# A helical minibinder for an AMP-binding enzyme domain

The target is an AMP-binding enzyme C-terminal domain-containing protein, possibly represented here by a single domain. Its site consists mostly of loops, which offer charged side chains, nonpolar patches and exposed backbone.

Target sequence: MTSRKKDLLIINGRNHDPQTVEWAAAEVPGLRKGNVVAFTRPGRTTEEVVIVAELRGGHAATVARQVRGHIQTKLSLPVAEVLLLVPGELPKTSSGKVRRSRTRQHYLEGTLHGGVLQAK

Starting binder, 67 residues: SELQRVQREIEKTSDQLYDVRDRMYELKKYPGDKRARKEYREYHVIYRRLSRDLHRLFPIMIRLMNQ

Predicted complex (target, then binder):
Amino acid sequence: MTSRKKDLLIINGRNHDPQTVEWAAAEVPGLRKGNVVAFTRPGRTTEEVVIVAELRGGHAATVARQVRGHIQTKLSLPVAEVLLLVPGELPKTSSGKVRRSRTRQHYLEGTLHGGVLQAK
Amino acid sequence: SELQRVQREIEKTSDQLYDVRDRMYELKKYPGDKRARKEYREYHVIYRRLSRDLHRLFPIMIRLMNQ
């Protein structure tokens, strides 16, 4: 349980499992399971959810809007930013699992590679 | 259209890149197997080519979307 508490997305006093958010986002056409990461960033008054995903295909702006809408509808969870990357650019372990903490670190430092479009 | 053609090429190339990566991860399960290590290196060459192709195609798609 301790590793899950460290990774939880806590928004408006509610806990969200980042894996649940990541899997839900991957349901959007143009994304693929295992290639989506969800984490939080500091906001003005609250922490905010950021989703970073590899864009397998489709219109980037459309995919980003669909992700925001799908997560809002399914989980009642506002998404502050959807960042789409060229396939292969998400940090992965040697076994192919996404590295959520590493991705968040690169995001905050402005060092993520392979950005496609700035999606609102 | 040109945009649709580039988008299809990106989808095809992305799927190929993911298939190659999946094979590479499978081969990594056998680190003591000399044949598996050789195949891994061969797939890695293909992976790098597919990655270069995607990095060439995405800026083209973005430019076409902005016309």

All structures and binding effects described here come from computation, not experiment. Each design is compared with the parent sequence, the best so far, which stays in place unless a design overtakes it. Swaps always refer to the binder.

## The Arg56 and Pro87 loops

Binder Ser14 hydrogen-bonds to the backbone of target Arg56 and rests against that residue and Pro87, while binder Asp15 forms a salt bridge with the same arginine. What does S14M+D15S do?

Prediction: The pair is expected to reduce affinity sharply, and no reliable bound arrangement emerges. Methionine lacks the hydroxyl and serine lacks the charge, so two polar links to one arginine probably vanish together.

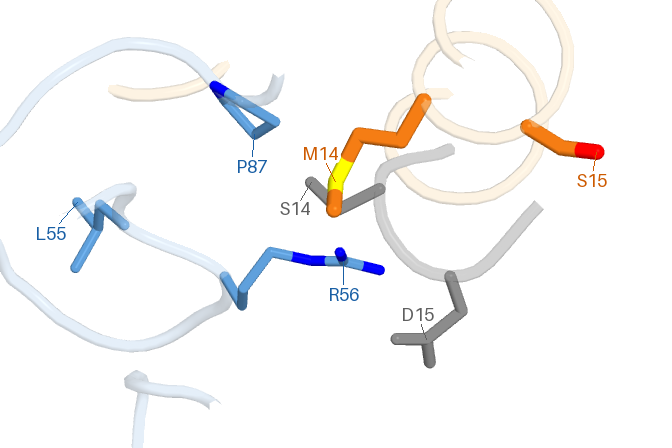
S14M+D15S near target Leu55, Arg56 and Pro87, with old side chains gray, new ones orange and target residues blue. Here and below, any dashes link polar atoms that lie close in one sampled model; the discussion ignores those that don't recur across predictions.

Binder Tyr18 lies against target Arg32, Asn35, Arg56 and Pro87 and hydrogen-bonds to Glu54. Binder Arg21 sits near the like-charged target Lys92. How does Y18H+R21M fare?

Prediction: It comes out far behind, with its placement uncertain. Methionine removes a possible repulsion, but the shorter histidine may be unable to reproduce tyrosine's packing and hydrogen bond.

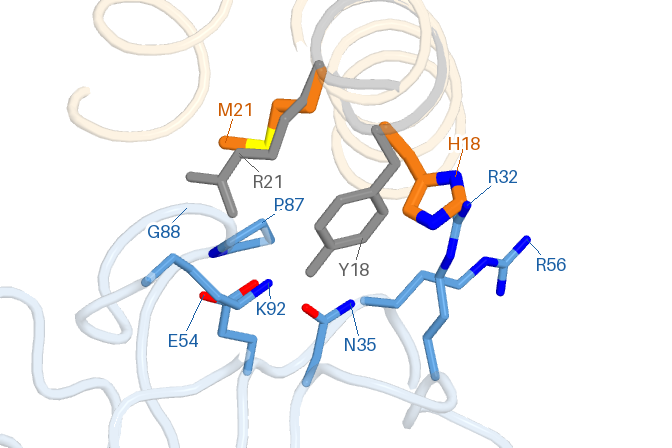
Y18H+R21M laid onto the parent's pose, near target Arg32, Glu54, Arg56 and Lys92.

On helix 1, binder Lys28 only grazes target Ser94. On helix 2, binder Phe58 covers target Leu55, Val86, Pro87 and Val116. What follows from K28M+F58L?

Prediction: This design is predicted to bind much worse and has no convincing pose. Leucine is still hydrophobic, but it may cover this broad patch less fully than a ring does.

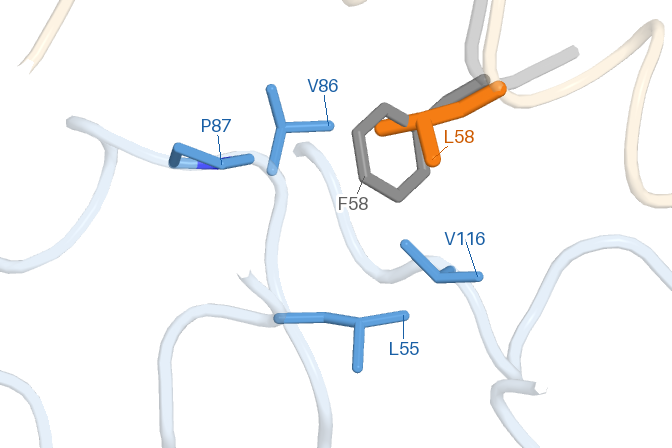
F58L beside target Leu55, Val86, Pro87 and Val116.

Binder Tyr47 brushes target Gly88, and binder Leu54 rests on target Pro87. Does Y47W+L54I change much?

Prediction: The swaps are expected to reduce affinity greatly. Binder Trp47 makes no lasting contact, while Ile54 touches target Val86 as well as Pro87. These contacts do not explain the loss, though isoleucine's branching near the backbone may suit the helix less well.

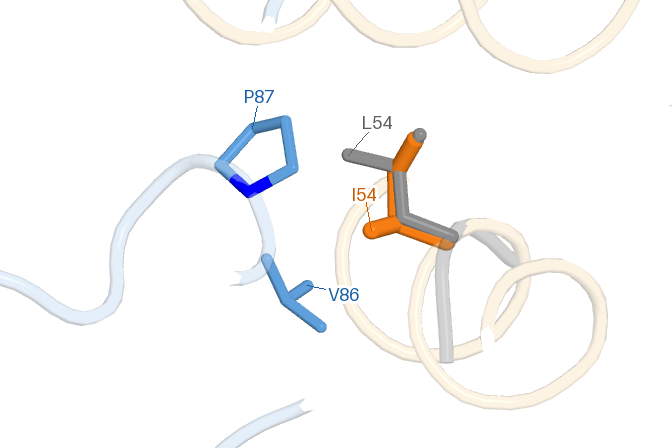
L54I beside target Val86 and Pro87.

Binder Asp15 pairs with target Arg56, and binder Tyr18 bonds to target Glu54 amid several packing contacts. What if D15S+Y18E moves the negative charge along the helix?

Prediction: The design falls far behind and cannot be placed with confidence. Although target arginines are nearby, glutamate gives up the ring and could repel target Glu54, while serine forfeits the salt bridge.

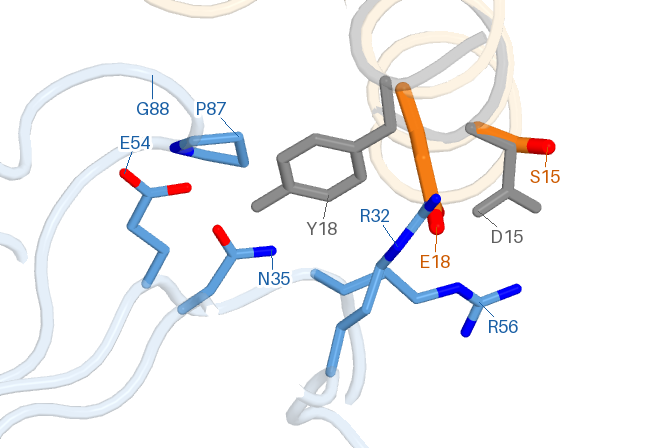
D15S+Y18E laid onto the parent's pose, near target Arg32, Glu54 and Arg56.

Binder Leu54 and Phe58 both meet target Pro87, and the phenylalanine extends over the neighboring nonpolar residues. How does L54K+F58L compare?

Prediction: Much worse binding is predicted, without a dependable pose. A charge beside a nonpolar patch and a smaller side chain over it could each be costly.

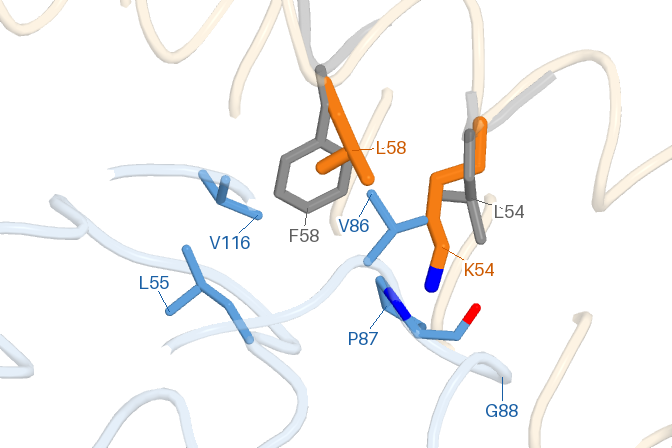
L54K+F58L laid onto the parent's pose, near target Leu55, Val86, Pro87 and Val116.

## Along helix 1, from the Gly57 loop to the Ser94 loop

Binder Asp15 holds the salt bridge to target Arg56, and binder Lys28 skims target Ser94. What happens when D15E+K28R keeps both charges?

Prediction: The design is predicted to bind worse. Binder Glu15 retains the salt bridge and Arg28 packs against target Ser94, so the contacts give no clear reason. The longer side chains may be harder to hold in place.

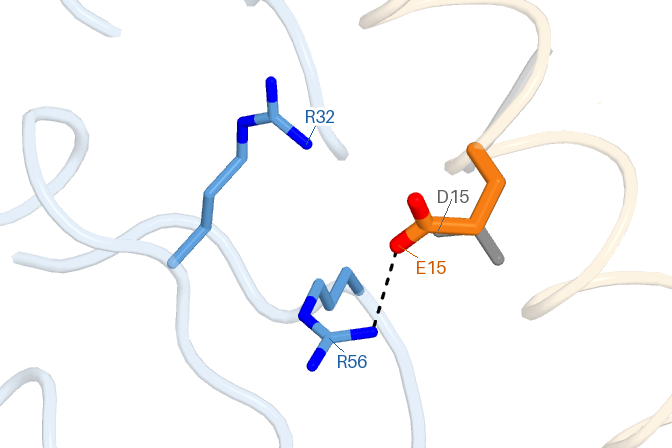
D15E beside target Arg32 and Arg56.

Binder Glu11 lies against target Gly57, while binder Lys28 is at the fringe near target Ser94. What comes of reversing both charges with E11K+K28E?

Prediction: A steep reduction in affinity is expected, and the model settles on no trustworthy pose. Lysine near target Arg56 could be repelled, although the two reversals cannot be judged separately.

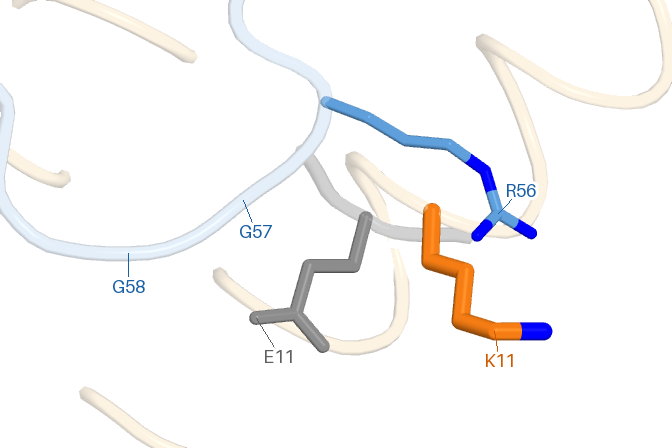
E11K beside target Arg56, Gly57 and Gly58.

Binder Ser14 bonds to the backbone of target Arg56, and binder Lys28 makes only glancing contact with target Ser94. What is the effect of S14A+K28A?

Prediction: Affinity is expected to stay about the same. Binder Ala14 loses the hydrogen bond but still packs against target Arg56 and Pro87. Binder Ala28 has no steady partner, and Leu17 loses contact with target Pro87. With the earlier methionine result, this suggests that small size matters more than a hydroxyl at position 14.

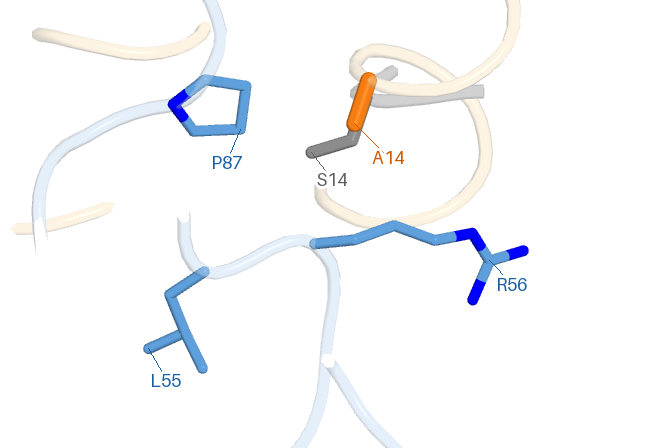
S14A beside target Leu55, Arg56 and Pro87.

Binder Tyr25 lies across target Ser94, Ser95 and Gly96, and binder Phe58 covers the patch around target Val86. Where does Y25K+F58T land?

Prediction: It lands far behind, with no credible pose. Two aromatic surfaces disappear at once, and small, polar threonine seems a poor match for the nonpolar patch.

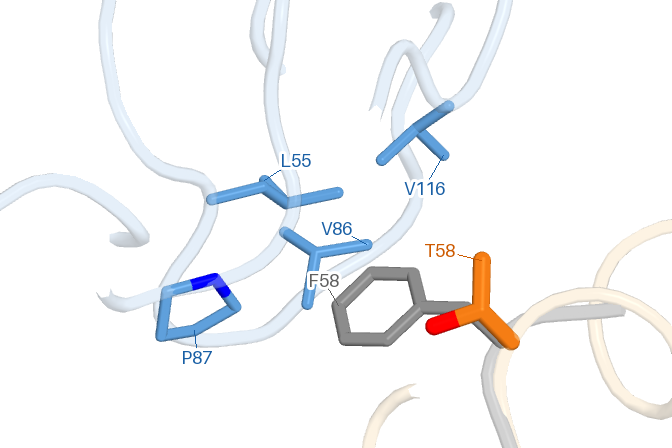
F58T laid onto the parent's pose, near target Leu55, Val86, Pro87 and Val116.

Binder Arg21 is close to target Lys92, and binder Tyr25 rests on the target's Ser94 loop. What does R21L+Y25R do?

Prediction: The design comes out roughly level. Binder Leu21 has no regular target contact, and Arg25 packs on target Ser95 and Gly96. Arginine's flat end may stand in for the ring, or relief of repulsion at position 21 may offset a loss.

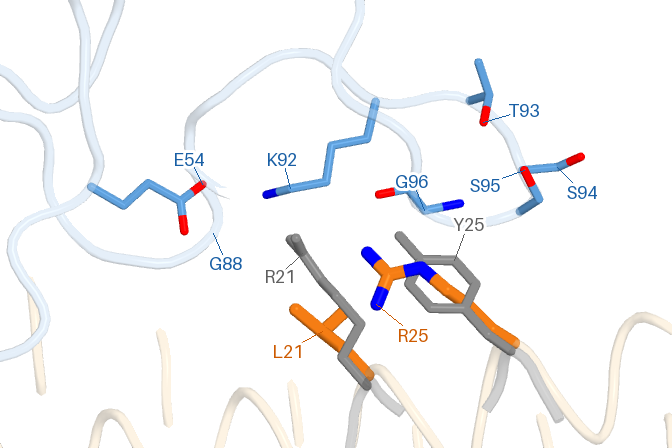
R21L+Y25R near target Lys92, Ser94, Ser95 and Gly96.

With binder Arg21 near target Lys92 and binder Tyr47 just reaching target Gly88, how does R21F+Y47W perform?

Prediction: It is predicted to bind about as well as the parent sequence. Binder Phe21 packs against target Lys92 and Gly96, Trp47 still only grazes target Gly88, and binder Lys28 gains a hydrogen bond to the backbone of target Ser94. Tryptophan is tolerated here, which casts suspicion on L54I in the earlier pair without proving it responsible.

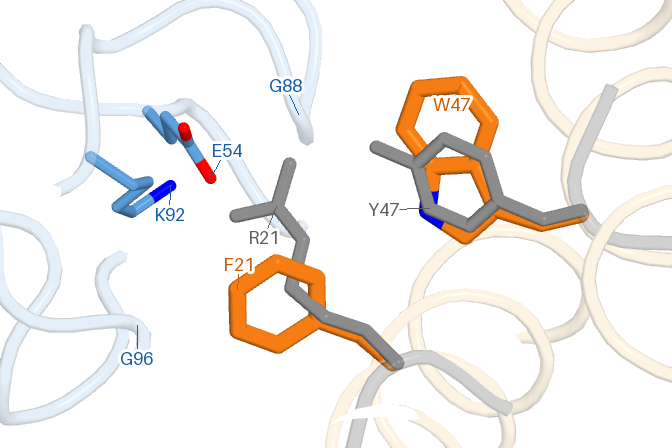
R21F+Y47W near target Gly88, Lys92 and Gly96.

## The aromatic contacts and the target's His59 edge

Binder Tyr18 sits among target Arg32, Glu54 and Arg56, and binder Phe58 lies over target Leu55, Val86, Pro87 and Val116. What results from Y18W+F58N?

Prediction: The design trails by a wide margin, and its pose is unresolved. Tryptophan may not fit where tyrosine's hydroxyl met target Glu54, and asparagine offers little nonpolar surface.

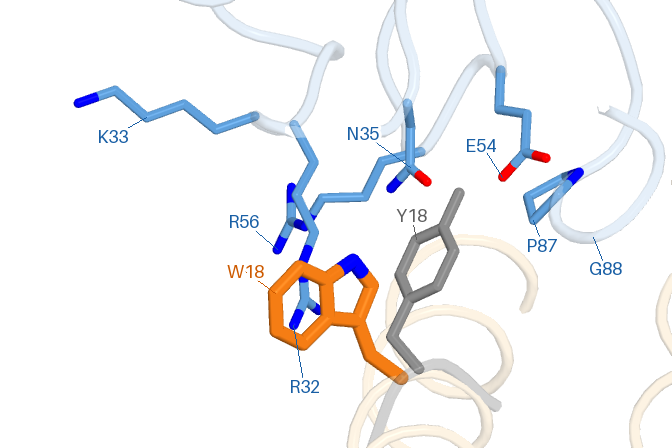
Y18W laid onto the parent's pose, near target Arg32, Asn35, Glu54 and Arg56.

Binder Glu11 touches target Gly57, and binder Tyr25 spans target Ser94 to Gly96. How does E11M+Y25Q compare?

Prediction: It is expected to reduce affinity substantially. Binder Met11 packs on target Arg56 and Gly57, and binder Lys28 bonds to the backbone of target Ser94, but Gln25 hardly reaches that loop. Thinner packing there, or the loss of an acid near the target's arginine, could be responsible.

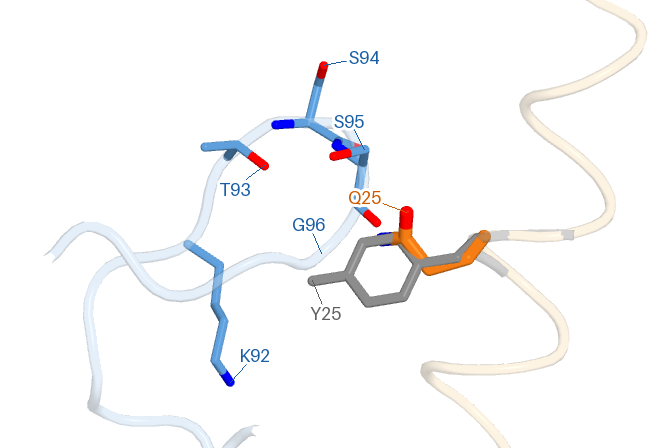
Y25Q beside target Ser94, Ser95 and Gly96.

Binder Gln7 lightly contacts target Gly58 and His59, and binder Leu17 rests on target Pro87. What does Q7E+L17F bring?

Prediction: The pair is expected to enhance affinity, and it becomes the parent sequence. Binder Glu7 packs against and hydrogen-bonds to target His59, while Phe17 covers target Pro87 and Gly88. A carboxylate is a good hydrogen-bond acceptor and aromatic rings pack well on proline, so either swap could contribute.

Elsewhere, binder Lys28 bonds to the backbone of target Ser94, and binder Phe58 reaches target Leu117. Binder Glu11, Ser14 and Tyr18 lose their packing on target Gly57, Pro87 and Arg56, respectively.

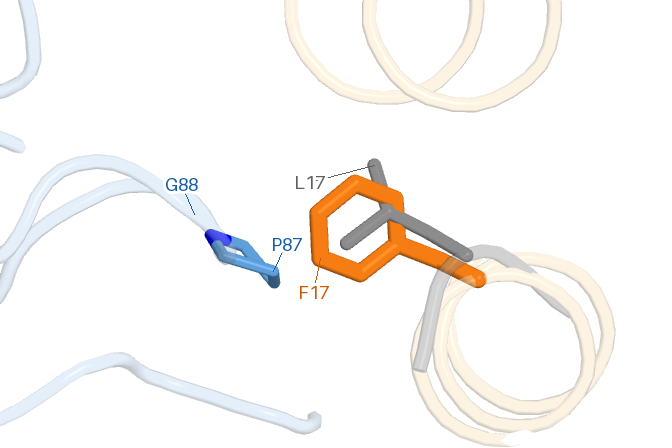
L17F beside target Pro87 and Gly88.

In this parent sequence, binder Tyr18 bonds to target Glu54 and touches Arg32, Asn35 and Pro87. Binder Phe58 covers target Leu55, Val86, Pro87 and Leu117. What about Y18L+F58P?

Prediction: It is predicted to bind far worse, with no reliable placement. Leucine cannot make the side-chain hydrogen bond, and proline both removes the aromatic surface and may distort helix 2.

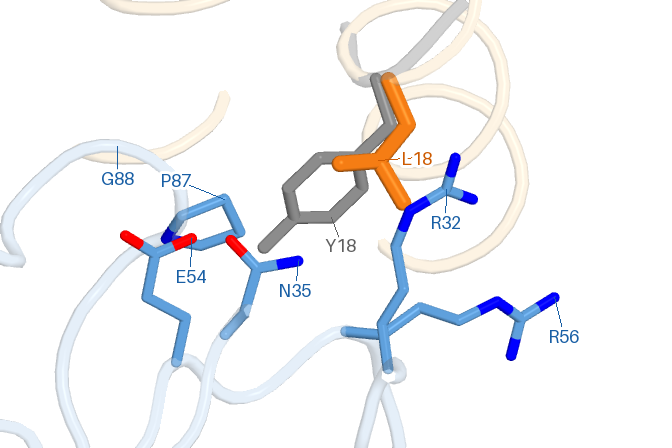
Y18L laid onto the parent's pose, near target Arg32, Asn35, Glu54 and Pro87.

Binder Arg8 has no stable target contact. Binder Arg21 now hydrogen-bonds to target Asn35 but lies near the positive Arg32 and Lys92. How does R8A+R21Q turn out?

Prediction: It comes out ahead and is carried forward. Binder Ala8 stays clear of the target, and Gln21 just brushes target Gly88 and Lys92. Binder Glu11 and Tyr18 regain target Gly57 and Arg56, and binder Met65 reaches target Ala60. Binder Tyr18 and Phe58 lose target Asn35 and Leu117, respectively.

Less positive charge near a basic surface may help, as may alanine's preference for helices. Earlier designs with an uncharged residue 21 brought no gain, however, so removing that charge is not a sufficient explanation.

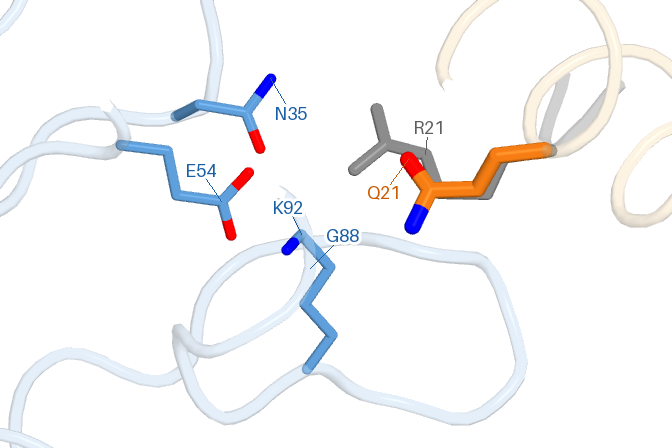
R21Q beside target Asn35, Glu54, Gly88 and Lys92.

## The interface as a whole

The best design carries Q7E+R8A+L17F+R21Q. It is predicted to bind far better than the starting binder, with a confidently modelled interface.

Best sequence: SELQRVEAEIEKTSDQFYDVQDRMYELKKYPGDKRARKEYREYHVIYRRLSRDLHRLFPIMIRLMNQ

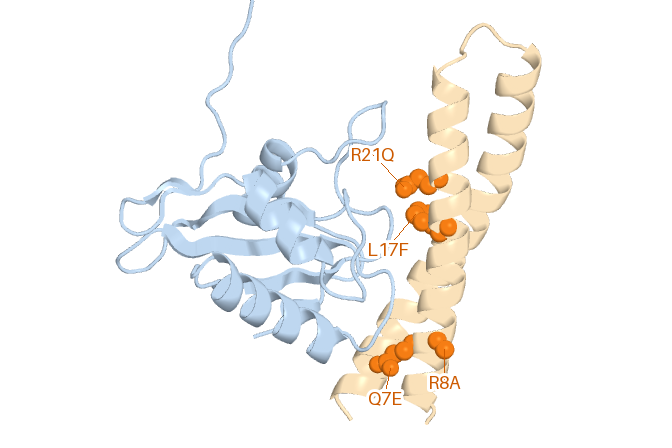
The whole complex, with the target pale blue, the binder pale orange and side chains that differ from the start as orange spheres.

The predictions favor a binder that surrounds target Pro87 with Phe17, Tyr18, Leu54 and Phe58. Binder Tyr18 also bonds to target Glu54, and Phe58 extends over target Leu55 and Val86. Every design that replaced either of these two rings came out far behind, though always alongside another swap.

Around this core, the models favor binder acids: Glu7 at target His59, Glu11 by Gly57, Asp15 at Arg56 and Asp22 at Arg32. Position 14 appears to need a small side chain, and position 25 a flat one, tyrosine or perhaps arginine, against the target's Ser94 loop. Neutral glutamine suits position 21 when paired with Ala8. Binder His55, which bonds to target Glu89, and Asp22 were never varied.

The predictions argue against bulk at binder position 14, losing the acids near target Arg56, and smaller, polar or helix-breaking residues over the nonpolar patch. Even swaps that keep charge or hydrophobicity can reduce predicted affinity, so shape deserves as much attention as chemical class.